Side-chain replacements in an antibody Fv against a Corynebacterium peptidase

The site on this Corynebacterium peptidase posed a problem of polar recognition. Arginines and acidic side chains lay close together on helices and a connecting loop, with few hydrophobic groups among them, so a binder had to compensate for the water it displaced from charges of both signs. All structures and outcomes here were computed rather than measured, and real binding may differ.

Target sequence: MPKLPRYATRAEIFDAAVLDTYAPVLDRFGERLDGLDVAIDLVPRMRLDSTTARWSDEVAADGPVPLGRLVPAGVDEAGSPTRPRLIIFRRPIEQRSTDRMDTEEWLRFVIARLVATYLNVAPEVIDPGFRWD

Starting design: VH: EVQLVQSGAEVKKPGASVKVSCKASGYTYTRVYNHWVRQAPGQGLEWIGYIKLRYGKTTYRRKFQGRVTMTADTSTSTVYMELSSLRSEDTAVYYCARGRSIVSAGAYWGQGTLVTVSS VL: DVQVTQSPSSLSASVGDRVTITCRSSQSLDDDDDNNLLSWYLHKPGKAPQLLIYEASIRYSGVPDRFSGSGSGTDFTLTISSLQPEDFATYYCQQRYGNTFTFGQGTKVEIK

This is the structural model for those sequences.
């Protein structure tokens, strides 16, 4: 019996774009990224105030709007160690994208910025075509 | 602070074309959407289309498809809208608007350019 | 094409009044996350339009608290809780559908 086609949800399409964008970075930097978790949140859970016009190196943003962040290793409420996490914010990226090419371009920007911070290198080391723009 | 400055008023005859410019000052970002919106006398706002400055990607309202062309010069943060085969109904104030996201026509608007089409 | 209809077409109100403007679209957005891509603009003669509300309910930076938006699907509302003299203007909703945008026909608010 032939399978009926299944249309992917917007969330599934976004998740696939993240995986596709991250894969070549993971392949190239391999073991140096073993300790880094990658996650996707729908919206940023970060306070904006009048003094945060400049985000830290642990936040990739478009002006005042965060698109992703790096959460460092630490301890949870039970005292157990936690792994560092690269969190990508889906909604603000989708709101800046008209098609998959736009989404992938934003994802390359966010991933290169945050992986570069994690590895303590310039973003151009992660993505030779990186542009701050 | 973004300021959008549009080219000056134009008077055209039916059948001609008009090209309106919109230049941003105060930043050089290319990941922005530049919309064009017009208002004919006594009428409401009408969306024409947008161009994304980066790579010049465009979307036009179907009514204008084939008559409108939008282009961008990213080095000067300037966009252009050319409307061809002008008719008297095209008499309007033409606004450019710009935003980083695509949820709306954006928050930054030019001063408007009056285009008058008369015989 | 998506059609967007505002009501009323015009209204008169006194300073301090609560004013409500509605916007109805002919189609609901197809969005997994119930994302409401409806914006509200204020437009005064001789000036460029000003963004008030985006995503149905989020006030743009610097917009006074008296402006609020609500609604989802096909029915949306702009409320001005206490009308001020500077609020005399024409108000437009704008809906995004796919990659295209449609303005409502406008609502003229006149101060008595």
């Amino acid at each position: 019996m032939p399978k009926l086609p299944r249309y992917a949800t917007r969330a599934e399409i976004f998740d696939a774009a993240v995986l596709d964008t991250y894969a070549p970075v993971l392949d190239r930097f391999g073991e140096r990224l073993d300790g880094l978790d990658v996650a996707i949140d729908l919206v940023p859970r970060m306070r904006l105030d009048s003094t945060t016009a400049r985000w830290s190196d642990e936040v990739a943003a478009d002006g005042p709007v965060p698109l992703g962040r790096l959460v460092p290793a630490g301890v949870d409420e039970a005292g157990s160690p936690t792994r560092p996490r690269l969190i990508i914010f889906r909604r603000p990226i989708e709101q800046r994208s008209t098609d998959r090419m736009d989404t992938e371009e934003w994802l390359r920007f966010v991933i290169a910025r945050l992986v570069a911070t994690y590895l303590n290198v310039a973003p151009e080391v992660i993505d030779p075509g990186f542009r701050w723009d | 602070e973004v300021q959008l400055v549009q080219s000056g008023a134009e008077v055209k005859k039916p059948g001609a074309s008009v090209k309106v410019s919109c230049k941003a000052s105060g930043y050089t970002y290319t990941r922005v959407y530049n919309h064009w919106v017009r208002q004919a006398p006594g009428q409401g706002l009408e969306w024409i289309g947008y161009i994304k400055l980066r790579y010049g990607k465009t979307t036009y309202r179907r009514k204008f498809q084939g008559r409108v062309t939008m282009t961008a010069d990213t080095s000067t943060s300037t966009v252009y809208m050319e409307l061809s085969s002008l008719r008297s109904e095209d008499t309007a104030v033409y606004y450019c608007a710009r935003g980083r996201s695509i949820v709306s026509a954006g928050a930054y608007w030019g001063q408007g350019t009056l285009v008058t089409v008369s015989s | 094409d998506v059609q967007v209809t505002q009501s009323p077409s015009s209204l008169s109100a006194s300073v301090g009044d609560r004013v409500t403007i509605t916007c109805r679209s002919s189609q609901s957005l197809d969005d997994d996350d119930d994302n409401n891509l409806l914006s509200w603009y204020l437009h005064k003669p001789g000036k460029a339009p000003q963004l008030l509300i985006y995503e149905a309910s989020i006030r743009y930076s610097g917009v006074p608290d008296r402006f609020s938006g609500s609604g989802s699907g096909t029915d949306f509302t702009l409320t001005i809780s206490s009308l001020q003299p500077e609020d005399f203007a024409t108000y437009y909703c704008q809906q995004r559908y796919g990659n295209t945008f449609t303005f409502g026909q406008g609502t003229k608010v006149e101060i008595k």

Numbering runs sequentially along each chain, and binder residues are marked VH or VL.

Trial 1. The replacements were VH Y29K/VH K52N/VL N99H. VH Tyr29 had rested against target Asp133, VH Lys52 had formed a salt bridge with target Asp102, and VL Asn99 had hydrogen-bonded to the backbone of target Thr98. After these changes, predicted affinity was far lower, and the starting design was retained. No reliable pose emerged. Losing the salt bridge or the backbone bond could have been responsible, but neither was tested alone.

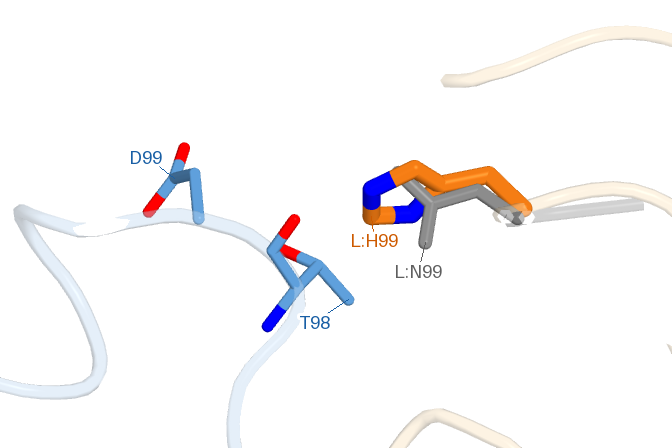
VL N99H laid onto the earlier pose near target Thr98 and Asp99, with the old side chain gray, the new one orange and target residues blue. Here and below, any dashes link polar atoms that lie close in one sampled model; the discussion ignores those that don't recur across predictions.

Trial 2. Next came VH R54Q/VH S101N/VL N35V. VH Arg54 had paired with target Glu105 and Asp133 while lying near the like charge of target Arg131. VH Ser101 had touched target Gln95 and Arg96, and VL Asn35 had grazed that glutamine. Predicted binding went up, making this the best design so far. VH Gln54 hydrogen-bonded to target Glu105, VH Asn101 bonded to target Asp62 and lay against target Arg96 and Trp106, and VL Val35 made no steady contact. Relief of repulsion and the new bond to the aspartate may both have helped.

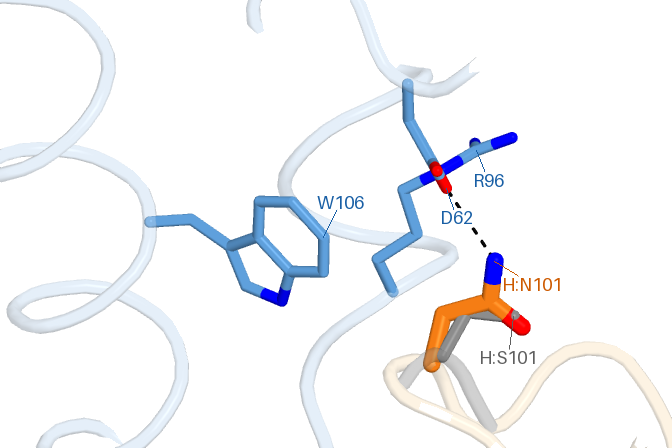
VH S101N with target Asp62, Arg96 and Trp106, the old binder laid onto the new pose.

Trial 3. VL A56I/VL G98N changed two residues that had no lasting contact with the target. With this pair, modelled binding came out stronger than for the best design so far, and both were carried forward. Neither new side chain engaged the target, although VL Asp32 gained a backbone hydrogen bond with target Arg10. The contacts did not clearly explain the gain.

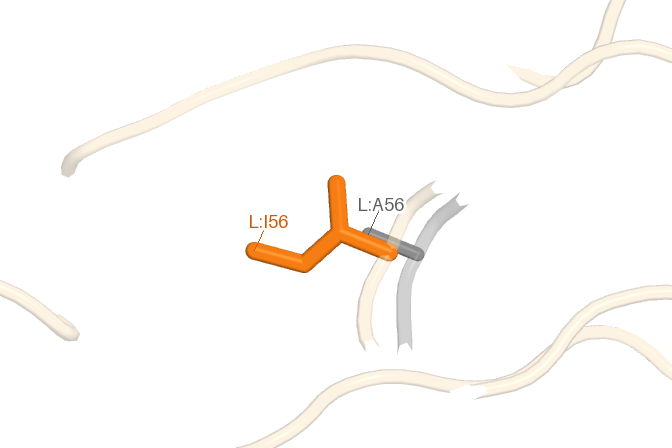
VL A56I, with no target residue near enough to be drawn.

Trial 4. The replacements were VH N101S/VL V35P/VL L37T. VH Asn101 had bonded to target Asp62, VL Val35 had brushed target Glu94 and Gln95, and VL Leu37 had leaned on that glutamine. Bearing these changes, the binder was predicted to bind less strongly, and they were dropped. VH Ser101 scarcely reached the aspartate, and VL Pro35 met the glutamine while VL Thr37 lost it. Serine was plausibly too short to keep the hydrogen bond, though proline may also have constrained its loop unfavorably.

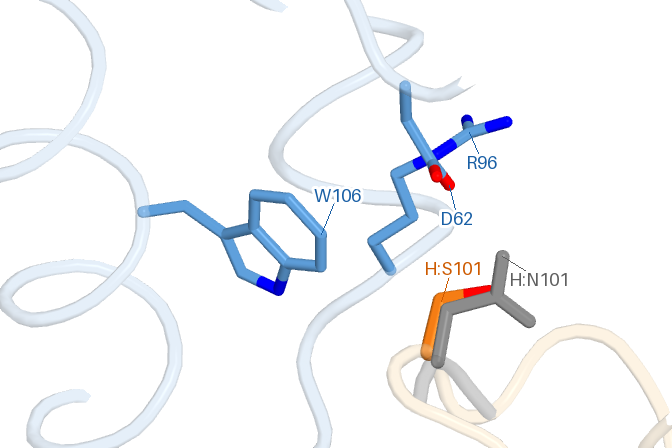
VH N101S beside target Asp62, Arg96 and Trp106.

Trial 5. VH R31H/VH K52N/VH I102W altered all three heavy-chain binding loops. VH Arg31 had contacted target Glu105, Trp106 and Asp133, VH Lys52 had bridged target Asp102 and Glu105, and VH Ile102 had lain along target Arg96, Ser97 and Thr98. Against the best design so far, the variant lost heavily on predicted binding and was discarded. It could not be placed with confidence. It shared VH K52N with trial 1, suggesting that the lysine's charge mattered, although the bulky tryptophan was another suspect.

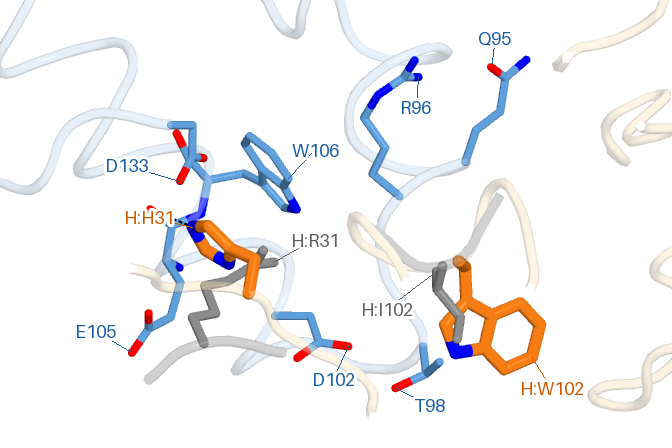
VH R31H/VH I102W among target Gln95, Arg96, Thr98, Asp102, Glu105, Trp106 and Asp133.

Trial 6. In VH Y55T/VL R96Q, the outgoing tyrosine had covered target Met101, and the outgoing arginine had hydrogen-bonded to the backbone of target Gln95 and Ser97. After the change, computed affinity was much lower, so neither replacement was kept. VH Thr55 still touched the methionine, but VL Gln96 only grazed target Gln95, and VH Gln54 lost its bond to target Glu105. Arginine's reach and multiple donors probably suited the backbone carbonyls, though removing the aromatic ring may also have cost something.

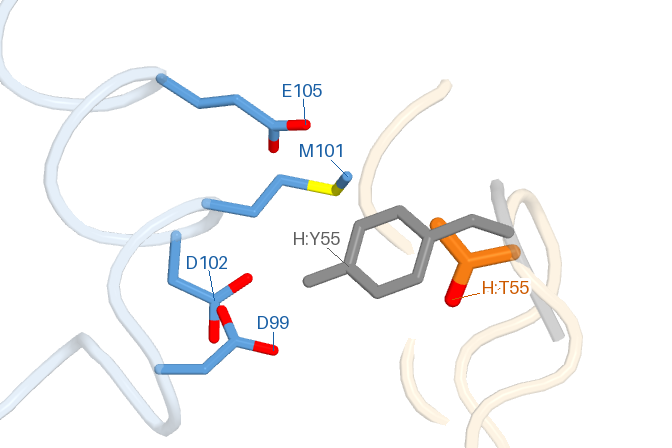
VH Y55T near target Asp99, Met101, Asp102 and Glu105.

Trial 7. VL L37H/VL E55I replaced a leucine resting on target Gln95 and a glutamate paired with target Arg96. Predicted binding went down sharply, and the best design so far stood. The pose was too uncertain to assign contacts. Isoleucine cannot balance an arginine's charge, so the missing salt bridge was a likely contributor.

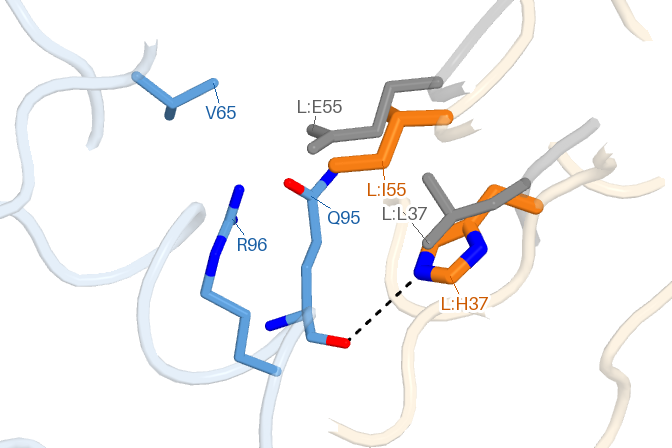
VL L37H/VL E55I with target Val65, Gln95 and Arg96.

Trial 8. Next came VH T28N/VH N101H/VL Y54F. VH Thr28 had lightly touched target Asp133, VH Asn101 had bonded to target Asp62, and framework residue VL Tyr54 had skimmed target Pro64. With these replacements, modelled binding came out far weaker, and they were set aside. VH Asn28 made no steady contact, VL Phe54 settled against the proline, and VH His101 lay on target Arg96 without bonding to the aspartate. As in trial 4, that lost bond was a plausible cause.

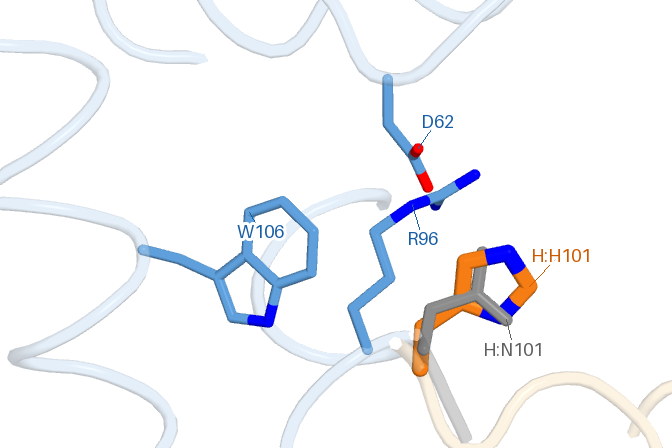
VH N101H beside target Asp62, Arg96 and Trp106.

Trial 9. VH Y29S/VL L37T shortened side chains that had rested on target Asp133 and Gln95, respectively. Bearing this pair, the binder was expected to bind with about unchanged strength, and the pair was not adopted. Both contacts disappeared, but VL Val35 now lay against target Gln95, and VL Asn36 made a backbone hydrogen bond with it. Either the original contacts contributed little or the neighbors compensated.

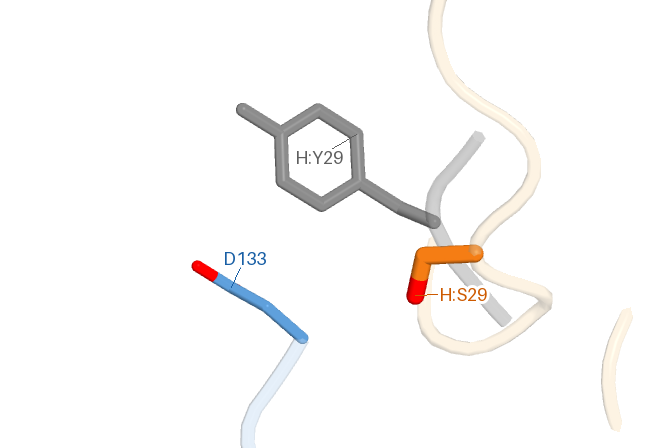
VH Y29S near target Asp133.

Trial 10. The replacements were VH Y29F/VH N101S/VH I102L. The old residues had, in order, touched target Asp133, bonded to target Asp62, and spanned target Arg96 to Thr98. Against the best design so far, this set lost by a wide predicted margin and was dropped. VH Phe29 kept its contact, VH Ser101 lay on target Arg96 without the hydrogen bond, and VH Leu102 reached only target Thr98. Besides the missing bond, leucine's different branching may have fitted this stretch less well.

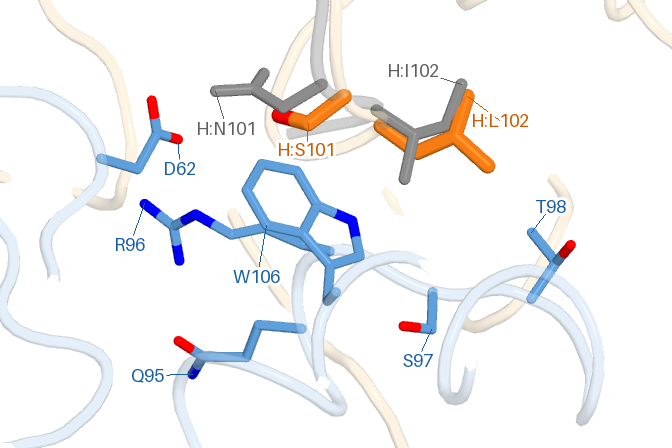
VH N101S/VH I102L with target Asp62, Gln95 to Thr98, and Trp106.

Trial 11. Next came VH Y33F/VH A105T/VL D34H. VH Tyr33 had hydrogen-bonded to target Asp102, VH Ala105 had made no steady contact, and VL Asp34 had grazed target Arg10. After these replacements, predicted affinity was higher, and all three were carried forward. VH Phe33 rested on target Thr98, while VH Thr105 and VL His34 added no contacts. The tyrosine's hydrogen bond may not have repaid the cost of desolvating its hydroxyl, but this trial did not isolate that effect.

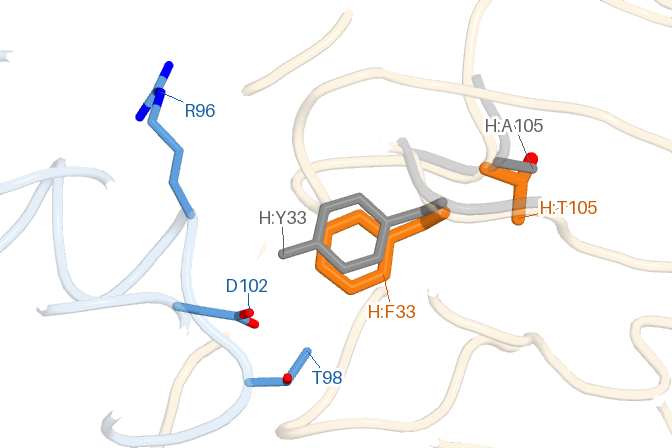
VH Y33F/VH A105T with target Arg96, Thr98 and Asp102.

Trial 12. VH R100K/VL D33R replaced an arginine that had brushed target Trp106 and an aspartate that had made a backbone hydrogen bond with target Arg10. Computed binding stayed roughly level, and the best design so far was retained. VH Lys100 had no steady contact, while VL Arg33 preserved the bond. A main-chain interaction could explain why even charge reversal was tolerated.

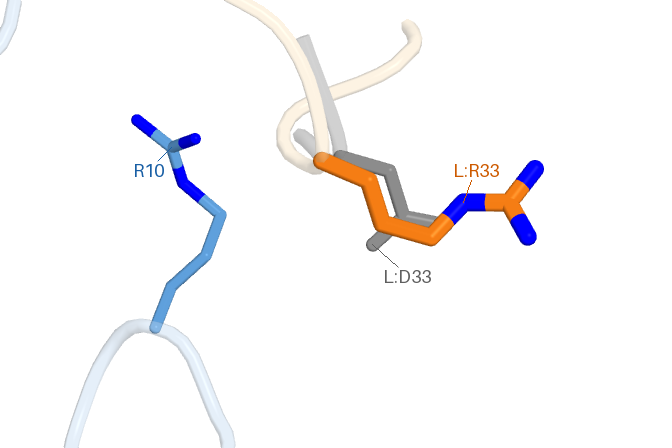
VL D33R beside target Arg10.

Trial 13. The replacements were VH Y55I/VL N36H/VL E55L. VH Tyr55 had covered target Met101 and bonded to target Glu105, VL Asn36 had skimmed target Gln95, and VL Glu55 had paired with target Arg96. With these changes, predicted binding came out weaker, and none was kept. VH Ile55 held only the methionine, VL His36 lost contact, and VL Leu55 merely grazed target Val65, Gln95 and Arg96. Two charged target residues had each lost a polar partner, which probably contributed.

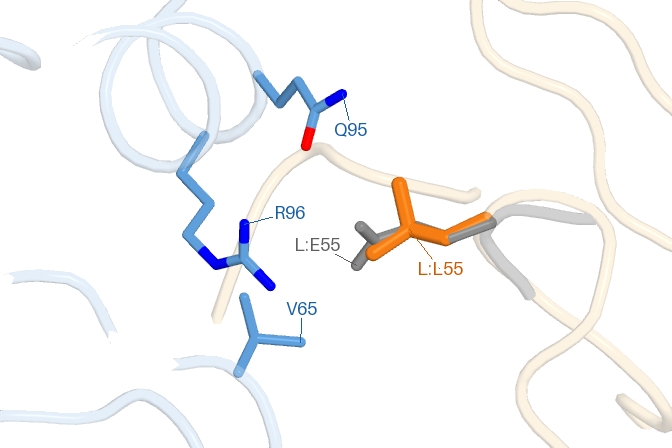
VL E55L near target Val65, Gln95 and Arg96.

Trial 14. VH F33Y/VL V35P replaced the phenylalanine on target Thr98 and a valine lightly touching target Arg10, Glu94 and Gln95. Bearing both, the binder was predicted to bind less strongly, and they were discarded. VH Tyr33 regained its bond to target Asp102 in place of the threonine contact, and VL Pro35 made no steady contact. This agreed with a preference for phenylalanine, although the proline, also present in trial 4, could have been responsible.

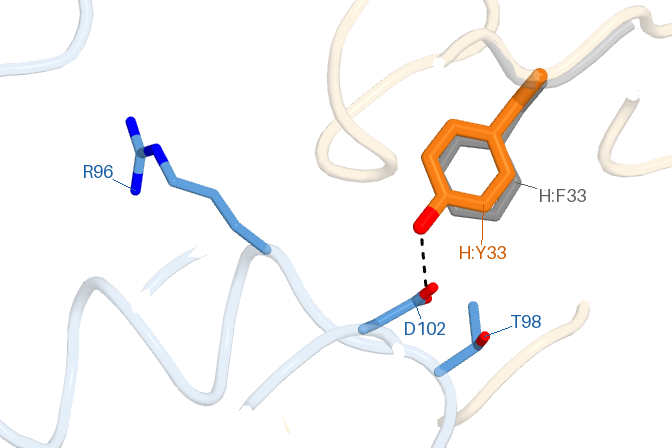
VH F33Y with target Arg96, Thr98 and Asp102.

The best design overall came from trial 11 and was predicted to bind far better than the starting design, with a confidently modelled interface. It carried VH Y33F/R54Q/S101N/A105T and VL D34H/N35V/A56I/G98N.

Final design: VH: EVQLVQSGAEVKKPGASVKVSCKASGYTYTRVFNHWVRQAPGQGLEWIGYIKLQYGKTTYRRKFQGRVTMTADTSTSTVYMELSSLRSEDTAVYYCARGRNIVSTGAYWGQGTLVTVSS VL: DVQVTQSPSSLSASVGDRVTITCRSSQSLDDDDHVNLLSWYLHKPGKAPQLLIYEISIRYSGVPDRFSGSGSGTDFTLTISSLQPEDFATYYCQQRYNNTFTFGQGTKVEIK

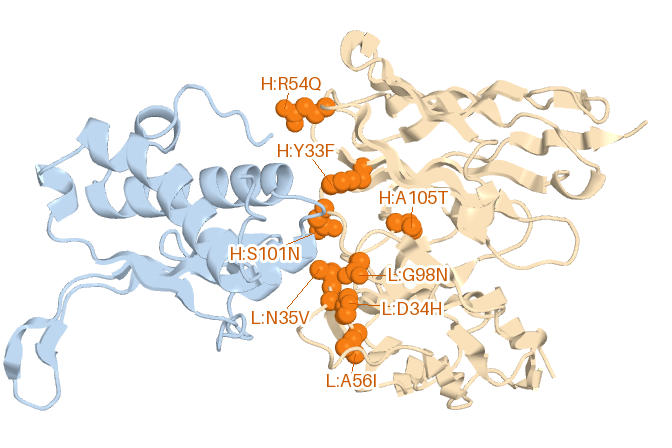
The whole final complex, with the target pale blue, the binder pale orange and side chains that differ from the start as orange spheres.

Because replacements always came in groups, the preferences at single positions remained inferences. The predictions favored matched charges, with VH Lys52 facing target Asp102 and Glu105, and VL Glu55 facing target Arg96. Salt bridges from VH Lys57 to target Asp99 and from VL Asp32 to target Arg91 were also present but untested. Hydrogen-bond donors of suitable reach were favored too: VH Asn101 for target Asp62, and VL Arg96 and VL Asn99 for the target backbone from Gln95 to Thr98. The preferred packing placed branched VH Ile102 along target Arg96 to Thr98, nonpolar VH Phe33 on target Thr98, and VH Tyr55 over target Met101 with its hydroxyl toward target Glu105.

VH positions 29 and 100 and VL positions 33 and 37 tolerated some change. The predictions argued against neutralizing VH Lys52 or VL Arg96, making VL position 55 hydrophobic, placing serine or histidine at VH position 101, and possibly using proline at VL position 35 or a positive charge at VH position 54, near target Arg131.